# Side-chain replacements in a nanobody directed at initiation factor IF-1

The surface that the nanobody covered on bacterial translation initiation factor IF-1 was a patch of mostly hydrophobic strand residues, bordered by loops carrying acidic, polar and nonpolar side chains. Nothing was tested at the bench, and all structures and effects on binding were a model's predictions.

Target sequence: MAKEEPITVQAVVKEALPNAMFRVELENGHQILAHISGKMRMNYIRITPGDTITVEMSPYDLTRCRIVFRGEPRRKPGDPAGGGRPRPRRR

Starting nanobody: EVQLVESGGGLVQPGRSLTLSCAASGSTLSNAPVGWYRQAPGKQRELVAMIIGDNGLYVDSVKGRFTISRDNAKNSIYLQMNSLRPEDTALYYCARRKSSESPEFYWGQGTQVTVSS

The two are predicted to dock like this:
């Protein structure tokens, strides 16, 4: 049946803050507070100002989001091969 | 004091369209993040679209079918729903935070959307 899906969007990191928090900027300049996911933290993924990232929006805060990966799109529903391919697929 | 009123729901056939409206009174929606949520019977309420400034953001299952927009002059937020499917059947709510510093939300009463043959 229908699955709960997060809203995901790309953003640019503007500022690193204490406690693995970041200020990130959405497409039209709006800034939002983001925290790094536990998985990225466990894998020592570094986030620096200027990075392009993908975030999941909080459904219960609308002013906070979670950084889920850096630079590369996450595998999405309908993506036939996932993100391991060297060139994008279209179909 | 602050009220959000959803409207525009109804019974429609699969593949048809509806436009939902969220009108606010007692406070302005301009620049405020606003979300559209839905709740089917027996399920958790889920966020399906949100608007930050004029950026519309969507869950994957509604991208390309739903469009959220803001009309600050009418203090209103709209959700255009195209290519409706039976799984879109739910009570639809709009909501916003009470302030930028509050975790609490103002919620509307909801407007029912039923997609059925």
């Amino acid at each position: 049946m229908a699955k709960e899906e997060p809203i995901t969007v790309q953003a640019v990191v503007k500022e690193a803050l204490p406690n693995a928090m970041f200020r990130v900027e959405l497409e039209n300049g709006h800034q939002i507070l983001a925290h790094i996911s536990g998985k990225m933290r466990m894998n020592y993924i570094r986030i620096t100002p200027g990075d392009t990232i993908t975030v999941e929006m909080s459904p219960y805060d609308l002013t906070r989001c979670r950084i889920v990966f850096r630079g590369e799109p996450r595998r999405k529903p309908g993506d036939p091969a996932g993100g391991g391919r060297p060139r994008p697929r279209r179909r | 004091e602050v009220q959000l009123v959803e409207s525009g729901g109804g019974l429609v056939q699969p593949g048809r369209s509806l436009t939902l409206s969220c009108a606010a009174s007692g406070s302005t929606l301009s620049n405020a993040p606003v979300g559209w949520y839905r709740q089917a019977p027996g399920k958790q309420r889920e966020l399906v679209a949100m608007i930050i400034g004029d950026n519309g953001l969507y869950v994957d299952s509604v991208k390309g079918r739903f469009t959220i927009s803001r009309d600050n002059a009418k203090n209103s937020i709209y959700l255009q729903m195209n290519s409706l499917r039976p799984e879109d059947t739910a009570l639809y709510y709009c909501a916003r935070r009470k302030s930028s510093e509050s975790p609490e939300f103002y919620w509307g009463q909801g407007t029912q959307v039923t997609v059925s043959s």

Numbering ran sequentially along each chain, with no antibody scheme applied. The target's strands contributed I7, V9, L26, H30 and M57, while its loops supplied E4 to P6, E27, N28 and S58 to T63. Each mutant was made by replacing binder residues in the incumbent, the best design up to that point, and was compared with it.

## I52Y and N55R

In the binder's CDR2, I52 rested against target H30, and N55 lay against target N28 and hydrogen-bonded to it. Adding I52Y and N55R was predicted to make binding weaker. The mutant could not be placed reliably on the target. The larger side chains may have crowded this edge, although their effects could not be separated.

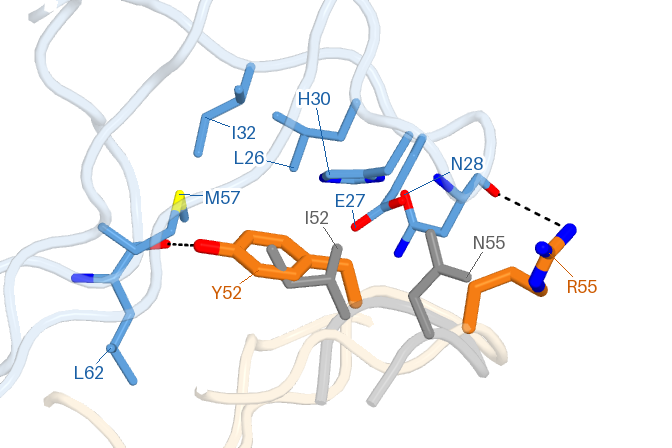
I52Y and N55R near target N28 and H30, with old side chains in gray, new ones in orange and target residues in blue. These views use one predicted model apiece and draw its polar contacts as dashes; the text counts only contacts that most of the models share.

## A95F

Binder A95, at the base of CDR3, only grazed target L62. With A95F, affinity for the target was expected to decrease. No dependable arrangement of the complex emerged, possibly because a phenyl ring could not fit where a methyl group had been.

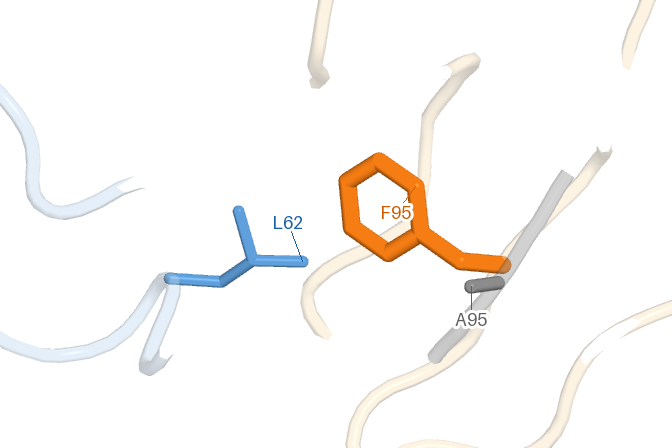
A95F beside target L62, with the mutant laid onto the earlier design's pose.

## L57V and Y58P

Binder L57 sat against target V9 and M57, while its CDR2 neighbour Y58 brushed target I7 and T8. The computed effect of L57V with Y58P on binding was detrimental, and the binding geometry was left uncertain. Valine's shorter reach or proline's restriction of the backbone could have been responsible.

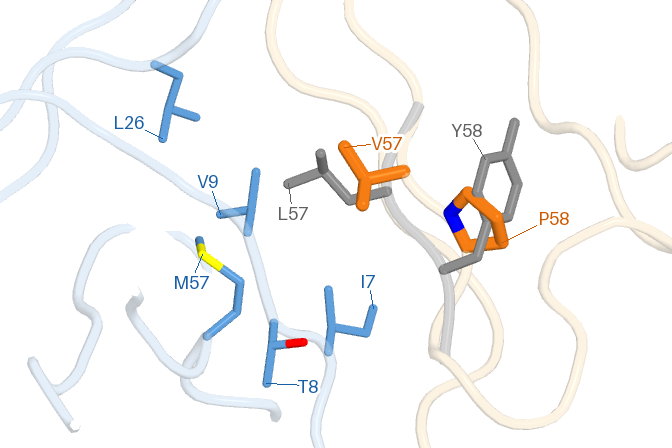
L57V and Y58P overlaid on the earlier design's pose, near target I7, T8, V9 and M57.

## N55Y and Y58F

N55Y replaced the amide that bonded to target N28, and Y58F removed a hydroxyl from the ring skirting target I7 and T8. This mutant showed stronger predicted binding than the incumbent, and both replacements were carried forward. Y55 spread over target V9, L26, E27 and N28, whereas F58 scarcely reached target I7. Broader packing at position 55 plausibly outweighed the lost hydrogen bond, but neither replacement was tested alone.

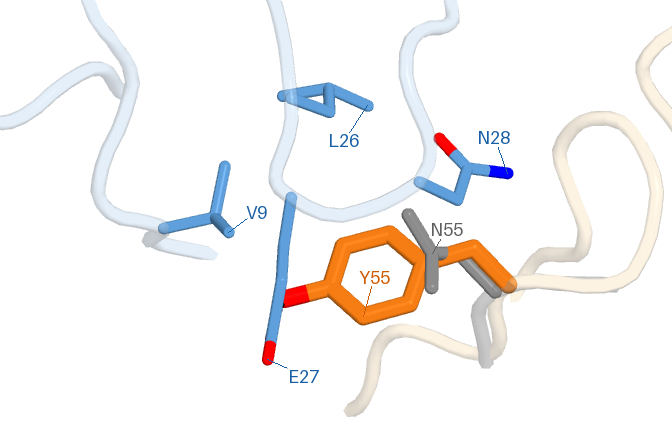
N55Y with target V9, L26, E27 and N28.

## V59N

Binder V59, in CDR2, nestled against target E5 and I7. Per the model, V59N probably impaired recognition of the target. Asparagine made only glancing contact with target E5, P6 and I7, and binder S61 lost a hydrogen bond to that E5. Valine's compact nonpolar shape may have helped hold the adjoining framework against this loop.

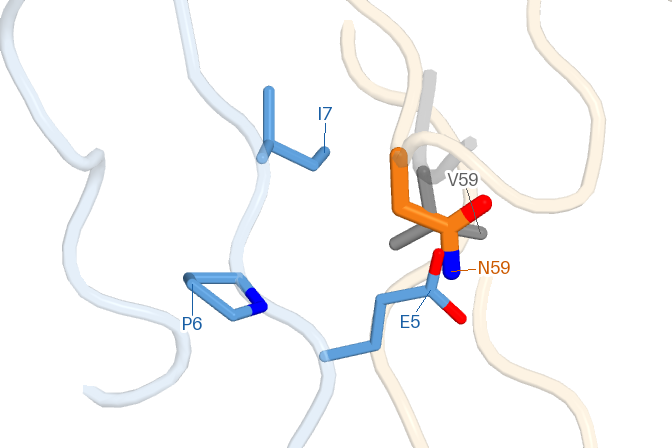
V59N with target E5, P6 and I7.

## G35P

Binder G35, in CDR1, lay just within reach of target L62. Introducing G35P was predicted to make binding much weaker. No credible placement was found for the mutant. Proline adds bulk and removes a backbone hydrogen-bond donor, either of which might have disturbed the nanobody's binding face.

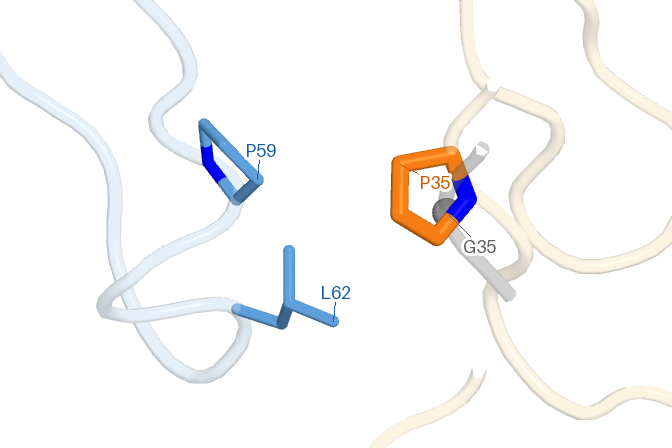
G35P near target P59 and L62.

## R97Q

In CDR3, binder R97 leaned on target D61 and formed a salt bridge with it. With R97Q, affinity was expected to increase, and the mutant became the incumbent. Glutamine stayed against target D61 and hydrogen-bonded both to it and to the backbone of target L62. The shorter, neutral amide apparently matched this loop well enough to outweigh the loss of charge pairing.

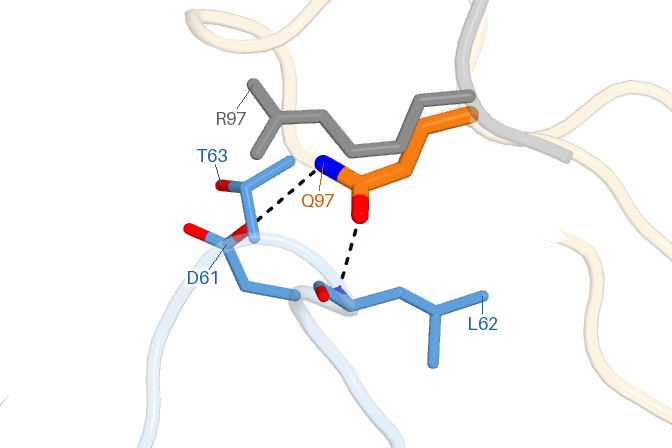
R97Q with target D61, L62 and T63.

## Y55F

In the incumbent, Y55 covered target L26, E27 and N28. The modelled effect of Y55F on binding was roughly neutral, so tyrosine stayed. Phenylalanine covered the same residues, which suggested that the hydroxyl contributed little.

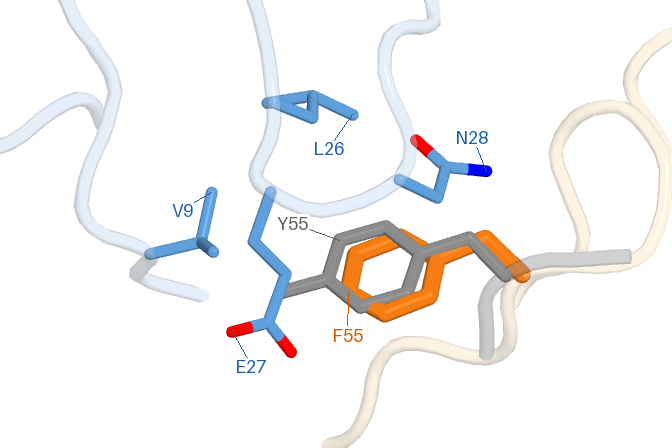
Y55F beside target V9, L26, E27 and N28.

## V59Y and S100G

Binder V59 packed against target E5 and I7, and S100 in CDR3 skimmed target T63. The mutant carrying V59Y and S100G showed weaker predicted binding than the incumbent. Y59 met target E4, E5 and P6 but left I7, and G100 made no lasting contact. Binder D60 and S61 lost their hydrogen bonds to target E5. The bulky ring may have displaced that loop, although a cost from glycine could not be excluded.

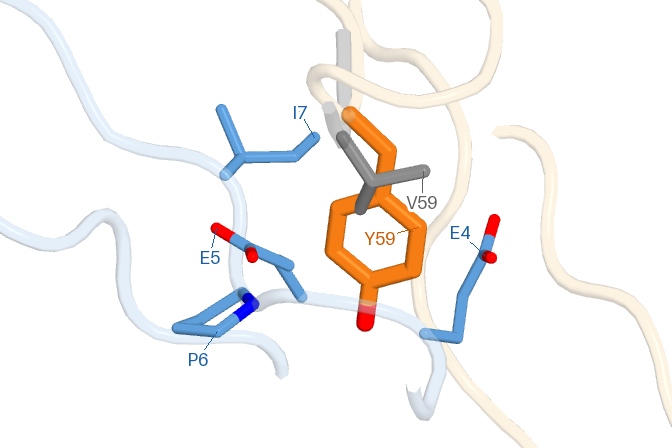
V59Y with target E4, E5, P6 and I7.

## Y55D

Y55D put an acid in place of the ring lying over target L26, E27 and N28. Per the model, it probably left recognition intact, and the incumbent was retained. Aspartate kept only target N28, binder L57 lost contact with target I7, and binder D60 no longer sat near the like-charged target E5. Reduced repulsion might have offset the lost packing.

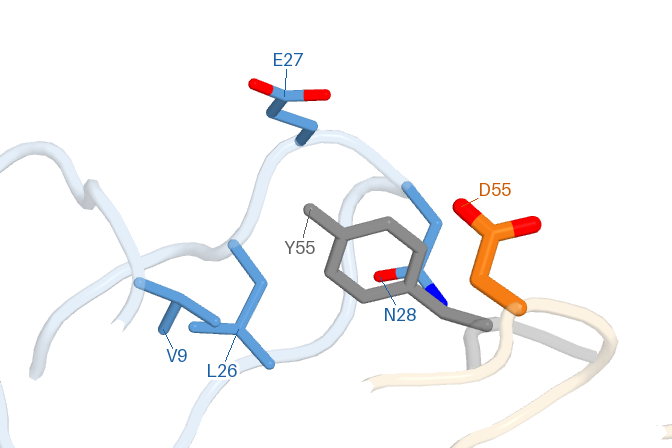
Y55D near target V9, L26, E27 and N28.

## F105S

The ring of binder F105, in CDR3, rested on target Y60 and L62. Adding F105S was predicted to loosen binding. Serine held no consistent contact with the target, presumably being too small and polar to cover those aromatic and aliphatic side chains.

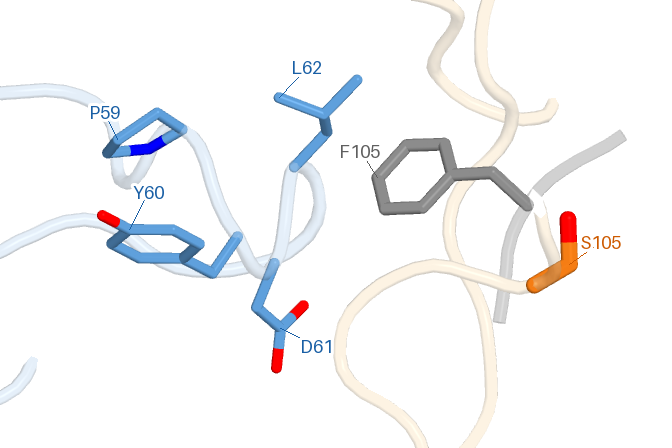
F105S with target P59, Y60, D61 and L62.

## S100Y

Binder S100 made only marginal contact with target T63. With S100Y, affinity was expected to stay about the same, and the replacement was not kept. Tyrosine did settle against target T63, but this peripheral contact seemed to add little.

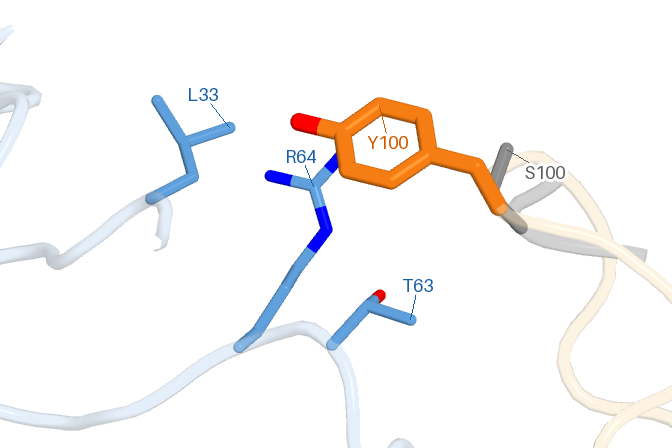
S100Y near target L33, T63 and R64.

## L57H and F105Y

Binder L57 contacted target I7, V9 and M57, and binder F105 contacted target Y60 and L62. The predicted effect of L57H with F105Y was strongly detrimental. The model settled on no trustworthy complex. Both replacements brought polar groups to largely nonpolar contacts, where burial could have been costly, but their shares of the loss were unknown.

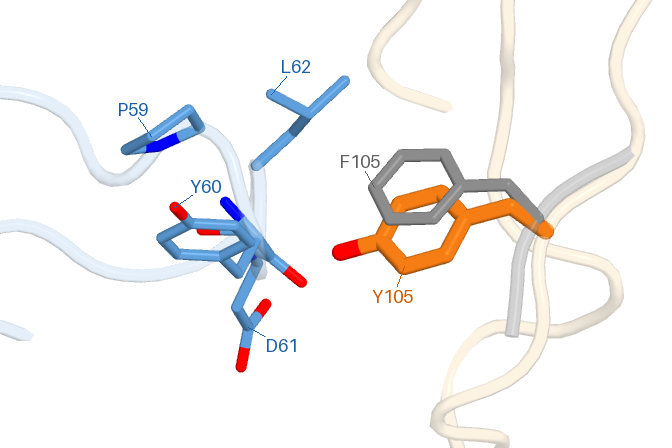
F105Y superimposed on the earlier design's pose, with target P59, Y60, D61 and L62.

## Y55S and F105V

Y55S and F105V removed the rings that lay, respectively, on target L26, E27 and N28 and on target Y60 and L62. This mutant showed far weaker computed binding than the incumbent. Its position on the target could not be established. The earlier single replacements pointed toward position 105 as the more sensitive site, though serine at 55 may have contributed.

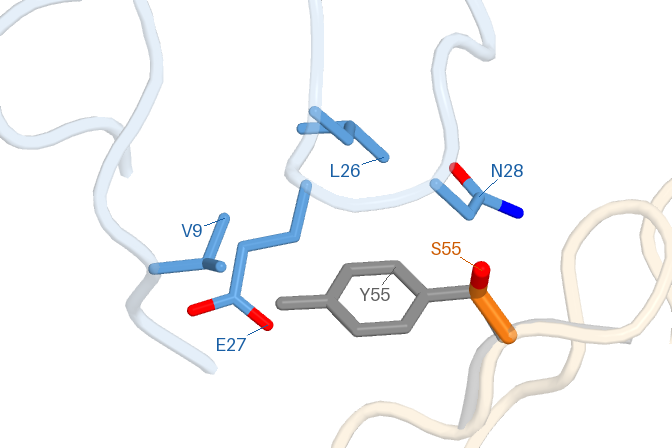
Y55S laid onto the earlier design's pose, with target V9, L26, E27 and N28.

## Y55L

Y55L exchanged the aromatic ring against target L26, E27 and N28 for a branched aliphatic group. Per the model, it probably enhanced recognition, and it was carried forward. Leucine touched the same residues, so the contacts did not explain the gain. Since phenylalanine and aspartate had both matched tyrosine, a better fit in shape seemed likelier than hydrophobicity alone.

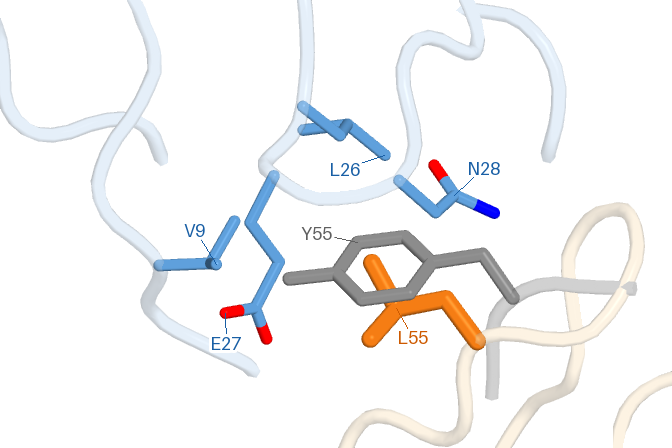
Y55L with target V9, L26, E27 and N28.

## D54T and F58V

In the binder's CDR2, D54 lightly touched target N28, as F58 did target I7. Adding D54T and F58V was expected to make binding weaker. Both new residues remained at the margin, while framework L47 lost its contact with target L62. The local contacts offered no explanation, leaving an indirect change in the binder's shape as one possibility.

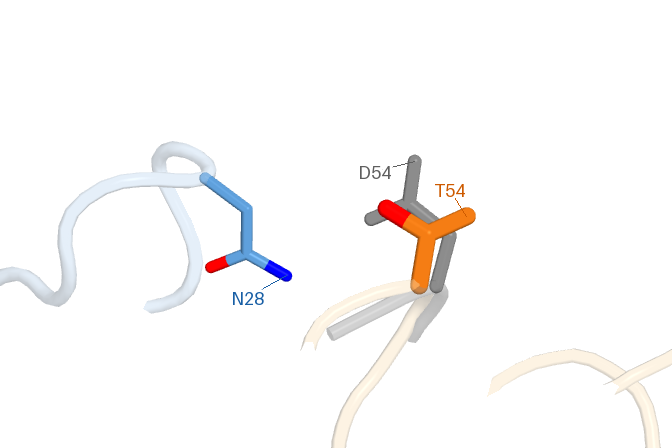
D54T beside target N28.

## L55N and L57V

Binder L55 lay along target L26, E27 and N28, and binder L57 spanned target I7, V9 and M57. With L55N and L57V together, affinity was predicted to fall sharply. N55 retained only target N28, and V57 no longer reached target M57. Binder L47 also parted from target L62, and binder M50 from target I7. Losing both leucines appeared to loosen the wider hydrophobic patch. The earlier tolerance of aspartate at 55 hinted at a role for L57V without isolating it.

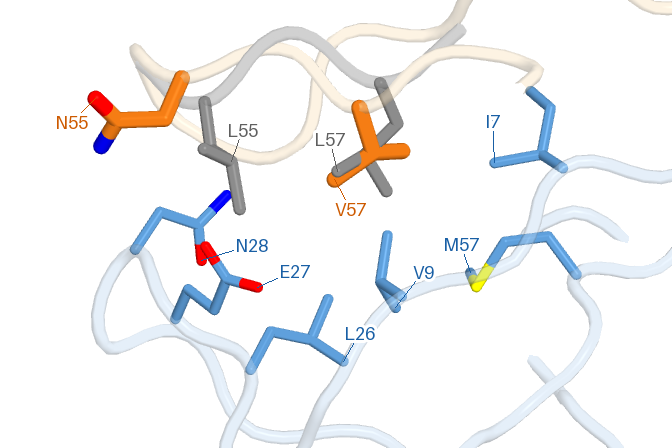
L55N and L57V with target I7, V9, L26, E27, N28 and M57.

## M50W

Binder M50, in CDR2, was lodged among target I7, M57 and L62. The modelled effect of M50W on binding was severely detrimental. Tryptophan kept those partners and added target S58 and P59, while target L62 gained packing from binder Q97 and lost it from binder L47. Despite its wider reach, the rigid indole probably fitted this central space less well than flexible methionine.

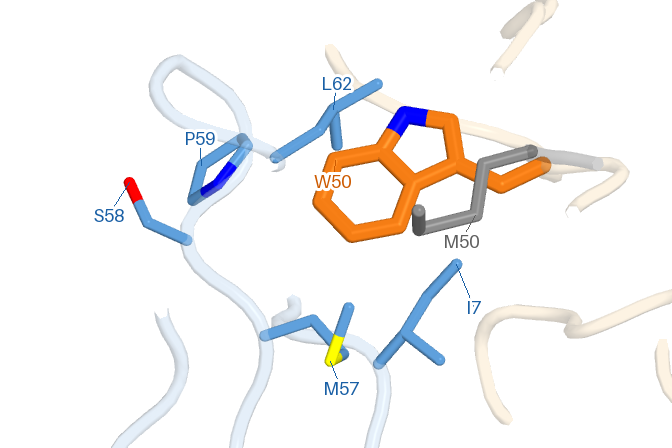
M50W among target I7, M57, S58, P59 and L62.

## The design carrying N55L, Y58F and R97Q

The best design differed from the start by N55L, reached by way of tyrosine, together with Y58F and R97Q. Its predicted binding was far better than that of the start, and its interface was modelled with moderate confidence.

Final nanobody: EVQLVESGGGLVQPGRSLTLSCAASGSTLSNAPVGWYRQAPGKQRELVAMIIGDLGLFVDSVKGRFTISRDNAKNSIYLQMNSLRPEDTALYYCARQKSSESPEFYWGQGTQVTVSS

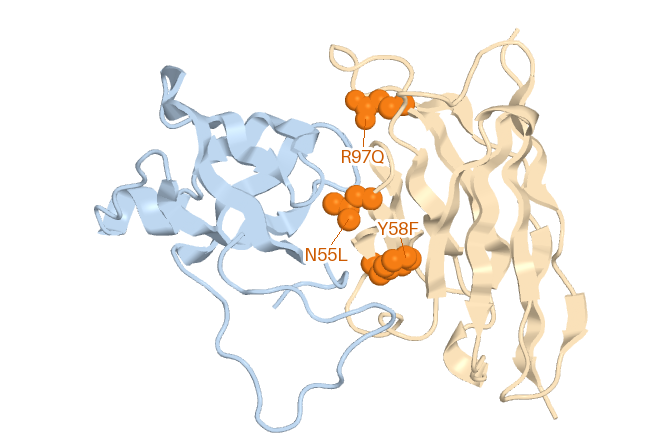
The whole final complex, with the target in pale blue, the binder in pale orange and the side chains changed by N55L, Y58F and R97Q as orange spheres.

The predictions favored a hydrophobic centre of medium-sized side chains, with binder L47, M50 and L57 together covering target I7, V9, M57, P59 and L62. On one flank, binder V59 packed against target E5 and I7, while binder D60 and S61 hydrogen-bonded to that glutamate. Against target L26 to N28, leucine fared best at binder position 55, although this site tolerated varied chemistry. The target loop from P59 to L62 was best served by the binder's aromatic F105 and by hydrogen bonds from its Y37 and Q97, with glutamine preferred to a salt-bridging arginine.

The predictions disfavored large rings at binder positions 50 and 95, proline at 35, and small polar residues at 59 and 105. Shortening L57 or making it polar also fared poorly, though only in combined replacements. Added contacts did not reliably improve computed binding, and the surface appeared to favor side chains that fitted without displacing their neighbours.